# Shaping an antibody interface, side chain by side chain

Our starting design is an antibody Fv that sits across a stretch of beta strands on its target, a dinitrogenase iron-molybdenum cofactor biosynthesis domain-containing protein from TACK group archaea.

Target sequence: MKYLIPLQENSGITSRISFHFGRSPYYAIVTHDQSADKIEMEIRSISSISHGELCGAGDLVEKAGVDAVIVKGIGPKAIQILRERGVKIYMTSSESLNQVIEEIKTGKLRSAGGDVLCR

Starting design: VH: QVQLQQSGAELARPGASVKLSCKASGYTFTNFYISWVKQRTGQGLEWIGENLPLLGETYHNEKFRGKATLTADKSSSTAYVQLSSLTSEDSAVYFCARHSVSRGLHYWGQGTLVTVSA VL: DVLMTQTPLSLPVSLGDQASISCRSSQSLLDSKGNNRLEWYLQKPGQSPKLLIYKASNRASGVPDRFSGSGSGTDFTLKISRVEAEDLGVYYCFQNLQRPETFGGGTKLEIK

Numbering runs sequentially along each chain, rather than by an antibody scheme. The heavy chain lies along the target strand from Lys38 to Met41 and reaches target Ile13, Ile101 and Lys105. The light chain makes mostly polar contacts, from target Asp33 to Lys38 and at Asp67. Each round alters the baseline, our best design so far.

Every structure and effect on binding here is a computer prediction, plausible perhaps, but unmeasured.

## Round 1: heavy Asn31Pro

We begin in CDR-H1, where heavy Asn31 rests against target Met41 and hydrogen-bonds to its backbone. With proline here, predicted affinity is lower, and we keep the baseline.

The variant has no reliable pose to inspect. Proline cannot donate a hydrogen bond and restricts the loop's shape, and either could spoil the fit against the strand.

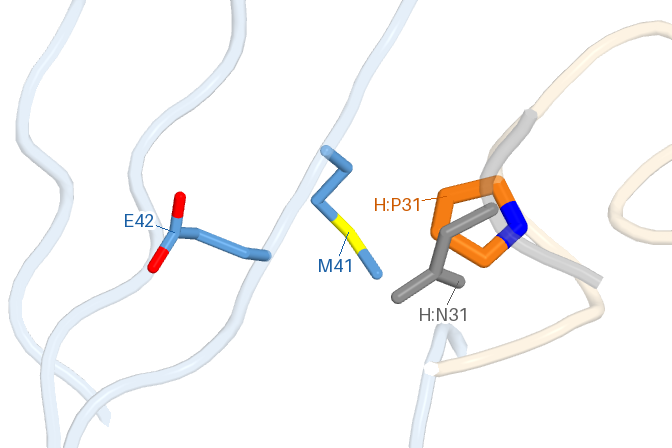
Heavy Asn31Pro beside target Met41 and Glu42, with the old side chain gray, the new one orange and target residues blue. Only one of the repeated predictions is pictured each time, with dashes for its possible hydrogen bonds; some don't hold up in repeat predictions, and the text doesn't count them.

## Round 2: light Asp31Gly

Light Asp31, in CDR-L1, lies near target Asp33, negative beside negative. Replacing it with glycine leaves predicted affinity about the same, so the baseline stands.

Glycine only grazes target Ser35, while light Arg99 gains a salt bridge to target Asp37. Perhaps the repulsion was mild, or a floppier loop offsets the relief.

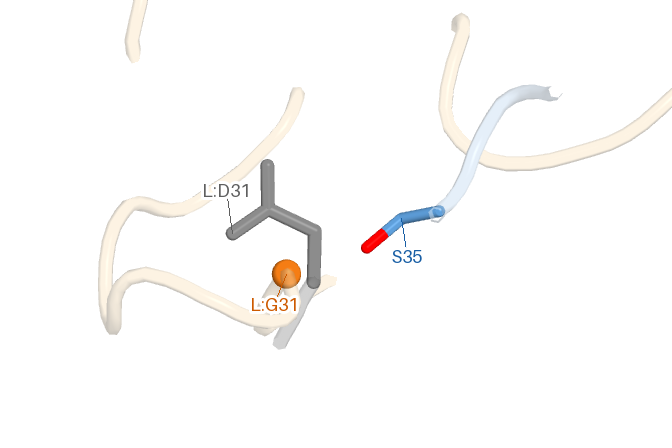
Light Asp31Gly near target Ser35.

## Round 3: light Arg37Gln

In the same loop, light Arg37 forms a salt bridge with target Asp33. The replacement by glutamine is computed to be strongly unfavorable and is dropped.

No dependable pose emerges. Glutamine can still hydrogen-bond, but it is shorter and neutral, which suggests that this target aspartate needs a positive partner with reach.

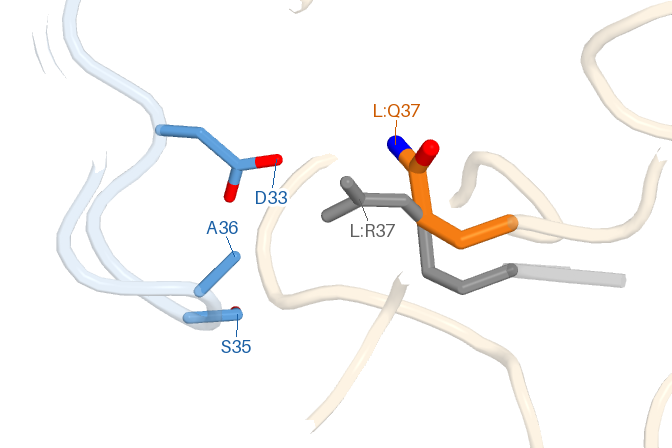
Light Arg37Gln with target Asp33, Ser35 and Ala36.

## Round 4: light Arg99Lys

Light Arg99, in CDR-L3, hydrogen-bonds to the backbone of target Ala36 and lies against target Lys38, despite their like charges. With lysine, the modelled interface deteriorates sharply, and arginine stays.

The variant's placement is uncertain. Since both residues are positive, the difference probably lies in arginine's flat guanidinium group, which offers more hydrogen-bonding directions than lysine's amine.

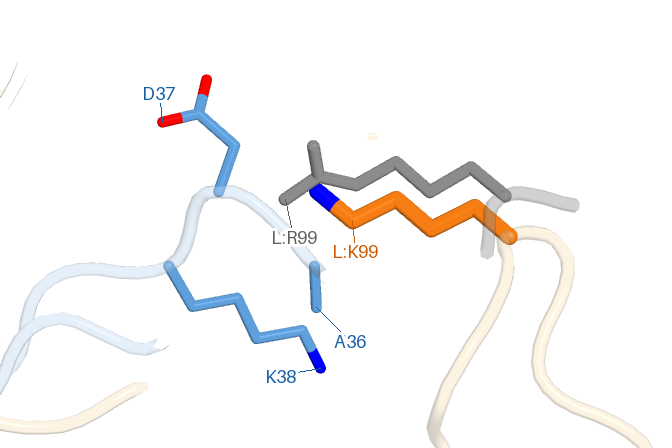
Light Arg99Lys with target Ala36, Asp37 and Lys38.

## Round 5: heavy Glu50Pro

Heavy Glu50, at the base of CDR-H2, makes a salt bridge to target Lys38. Predicted affinity is far lower with proline, so we discard it.

We get no trustworthy pose. Proline removes the charge and may also distort the antibody's own strand, and this round cannot separate the two effects.

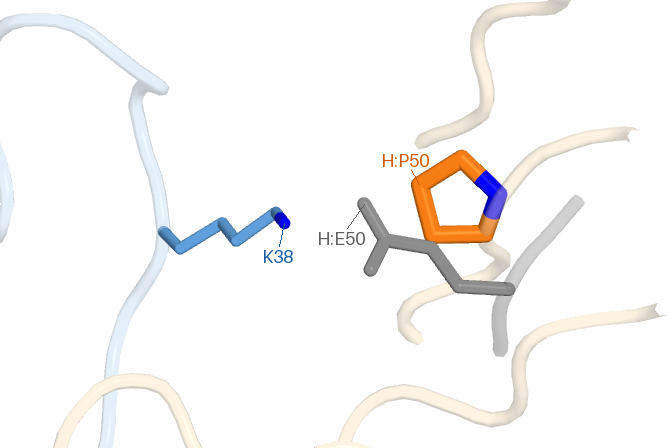
Heavy Glu50Pro and target Lys38.

## Round 6: heavy Leu55Val

Further along CDR-H2, heavy Leu55 leans on Ile101 in a target helix. Valine is computed to be highly unfavorable, leaving the baseline in place.

The complex cannot be modelled with confidence. Valine is shorter and branches next to the backbone, so it may fall short of the helix or strain the loop.

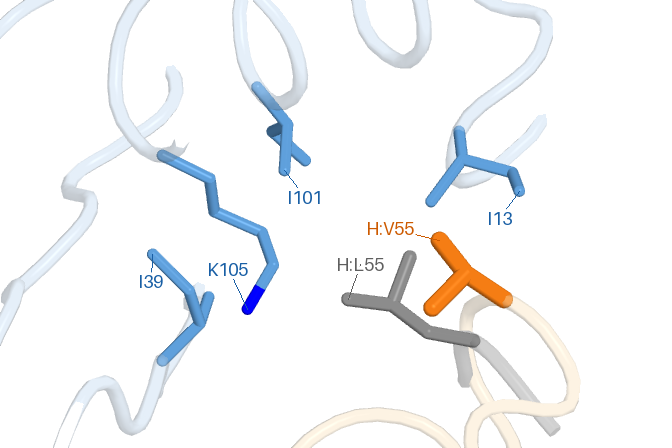
Heavy Leu55Val with target Ile13, Ile39, Ile101 and Lys105.

## Round 7: heavy Val101Ile

Now to CDR-H3. Heavy Val101 nestles against target Thr31, Asp33, Lys38 and Glu40, and its backbone hydrogen-bonds to that glutamate. With isoleucine, predicted affinity is higher, and we have a new baseline.

Isoleucine keeps those contacts and adds target Ile39, so its extra carbon plausibly fills spare room. Heavy Asn31 also gains a backbone-to-backbone hydrogen bond with target Met41. Notice that heavy Leu55 loses touch with target Ile101, so that contact alone may not explain round 6.

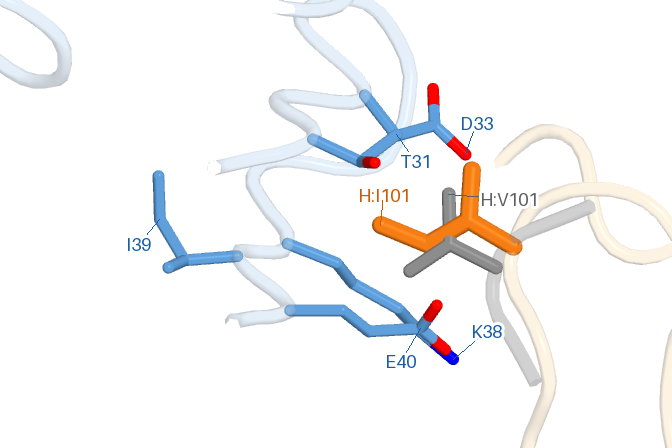
Heavy Val101Ile among target Thr31, Asp33, Lys38, Ile39 and Glu40.

## Round 8: heavy Phe32Gln

The ring of heavy Phe32, in CDR-H1, rests on target Glu40. The replacement by glutamine is computed to be roughly neutral, and we do not adopt it.

Glutamine hardly reaches target Glu40, and heavy Asn31 loses its backbone-to-backbone bond. That these losses cost so little suggests that both contacts are secondary.

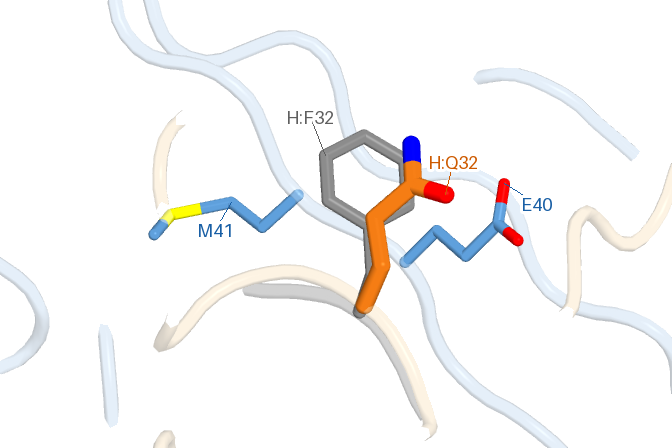
Heavy Phe32Gln beside target Glu40 and Met41.

## Round 9: light Asn96Asp

Light Asn96, in CDR-L3, only brushes target Ala36. With aspartate, the modelled interface improves, and we carry the replacement forward.

Aspartate makes equally little contact. Elsewhere, light Ser32 gains a hydrogen bond to target Ser35, light Arg99 stops packing against target Lys38, and light Asp31 again sits near target Asp33. The new charge might reposition the light-chain loops, but the contacts give no clear explanation.

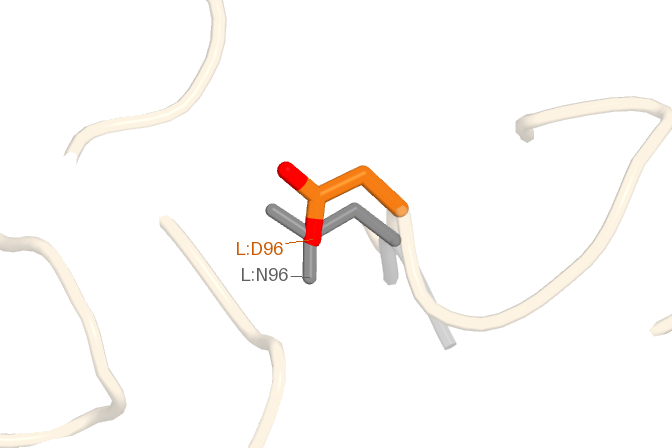
Light Asn96Asp, with no target residue close enough to be drawn.

## Round 10: light Lys33Glu

Light Lys33, in CDR-L1, forms a salt bridge with Asp67 in a target loop. Reversing the charge leaves the modelled interface about as good as before, so lysine remains.

Glutamate instead hydrogen-bonds to the backbone of target Met1. The new bond may compensate, or the salt bridge may have contributed little.

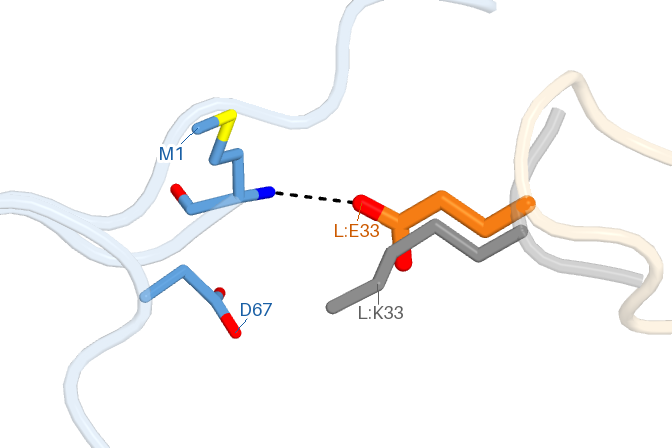
Light Lys33Glu with target Met1 and Asp67.

## Round 11: heavy Ile101Val

Heavy Ile101 touches target Thr31, Asp33 and Lys38 through Glu40. When we return it to valine, now alongside light Asp96, predicted affinity is lower, and isoleucine stays.

Valine retains the backbone hydrogen bond to target Glu40 but loses Lys38 and Ile39. This supports the idea that the extra carbon fills useful space.

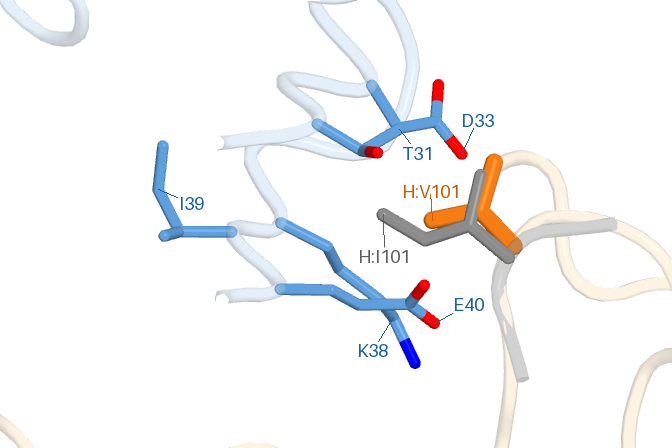
Heavy Ile101Val among target Thr31, Asp33, Lys38, Ile39 and Glu40.

## Round 12: heavy Ile101His

At the same position, histidine replaces the isoleucine packed against the target's strands. The modelled interface deteriorates severely, and the baseline holds.

Histidine gains a hydrogen bond to target Asp33 and keeps the backbone bond, but stops packing against target Lys38, Ile39 and Glu40. Neighbors shift too: heavy His99 leaves target Lys38, and light Ser32 loses its backbone bond to target Ser35. A flat, polar ring seems to fit poorly here, despite some new packing elsewhere.

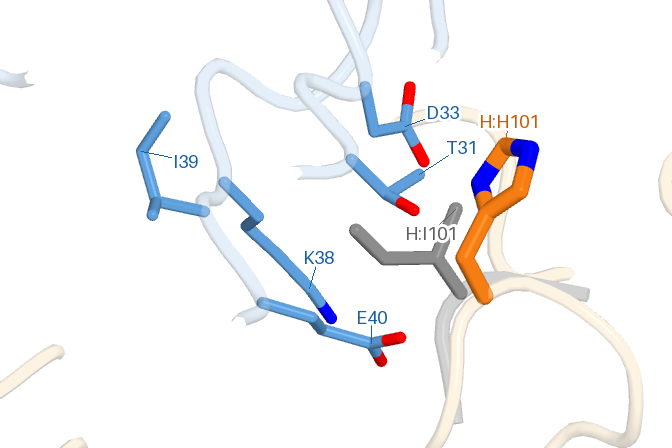
Heavy Ile101His among target Thr31, Asp33, Lys38, Ile39 and Glu40.

## Round 13: heavy Phe32Tyr

We return to heavy Phe32, lying against target Glu40, and try tyrosine. Predicted affinity is essentially unchanged, so we keep phenylalanine.

The ring packs as before, and the hydroxyl finds no partner on the target. Taken with round 8, this suggests a tolerant position.

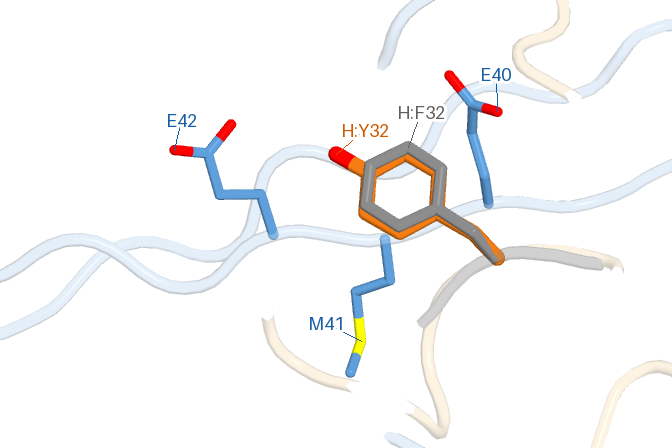
Heavy Phe32Tyr beside target Glu40, Met41 and Glu42.

## Round 14: light Arg99Thr

In the current baseline, light Arg99 hydrogen-bonds to the backbones of target Ala36 and Asp37, still near Lys38. Threonine is computed to be very unfavorable and is set aside.

No convincing pose results. Threonine removes the like charge but is probably too short for those bonds. With lysine also faring badly, arginine's combination of length and hydrogen bonding looks important.

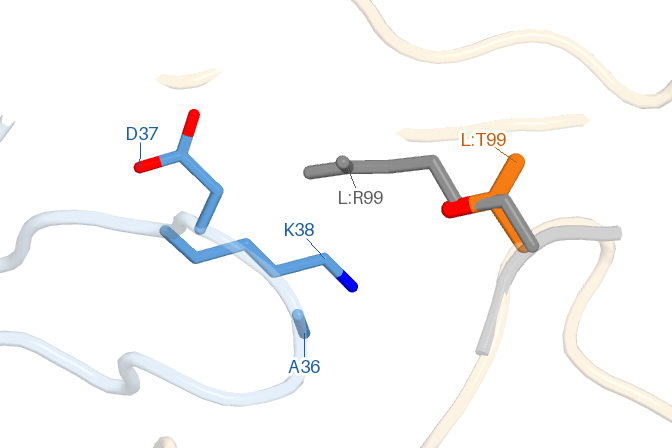
Light Arg99Thr with target Ala36, Asp37 and Lys38.

## Round 15: heavy Leu54Phe

Heavy Leu54, in CDR-H2, sits against target Ile13 and Met41. Phenylalanine gives a higher predicted affinity and joins the baseline.

The ring keeps both contacts and reaches target Ile101, probably covering this hydrophobic patch more fully. Heavy Tyr33 and Leu52 regain contacts with target Ile39, and light Leu97 now touches target Ser35.

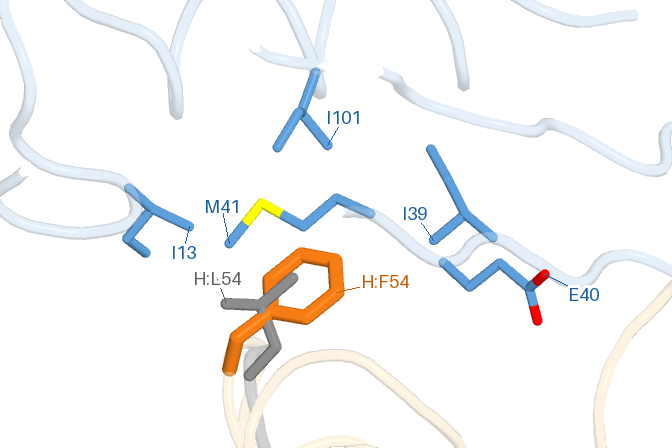
Heavy Leu54Phe with target Ile13, Ile39, Glu40, Met41 and Ile101.

## The resulting design

The best design carries heavy Leu54Phe + heavy Val101Ile + light Asn96Asp. Its predicted affinity is far higher than at the start, although confidence in the modelled interface is only moderate.

Final design: VH: QVQLQQSGAELARPGASVKLSCKASGYTFTNFYISWVKQRTGQGLEWIGENLPFLGETYHNEKFRGKATLTADKSSSTAYVQLSSLTSEDSAVYFCARHSISRGLHYWGQGTLVTVSA VL: DVLMTQTPLSLPVSLGDQASISCRSSQSLLDSKGNNRLEWYLQKPGQSPKLLIYKASNRASGVPDRFSGSGSGTDFTLKISRVEAEDLGVYYCFQDLQRPETFGGGTKLEIK

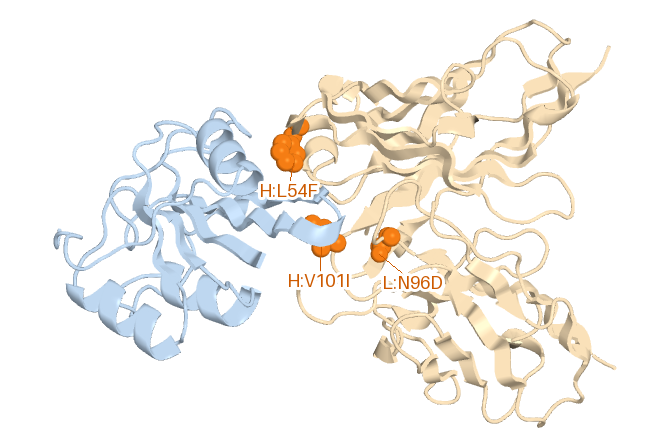
The final complex, with the target pale blue, the binder pale orange and the side chains that differ from the start as orange spheres.

## What this target wants

The predictions favor well-fitted nonpolar side chains on the heavy chain. Isoleucine suits heavy 101, against the target's strands, and phenylalanine suits heavy 54, over target Ile13, Met41 and Ile101. Heavy 55 prefers leucine to valine, and heavy Asn31 supplies hydrogen bonds to the target backbone.

They also favor specific charged partners: light Arg37 for target Asp33, and light Arg99 for target Asp37, where it ends up making a salt bridge and a bond to the backbone. Target Lys38 pairs with heavy Glu50 and light Glu101, though only the former was tested, and only with proline. Aspartate is favored at light 96 for unclear reasons, while heavy 32, light 31 and light 33 tolerate the replacements tried.

Finally, the predictions argue against proline at heavy 31 or 50, a smaller or polar side chain at heavy 101, and giving up either light-chain arginine, even for lysine at position 99.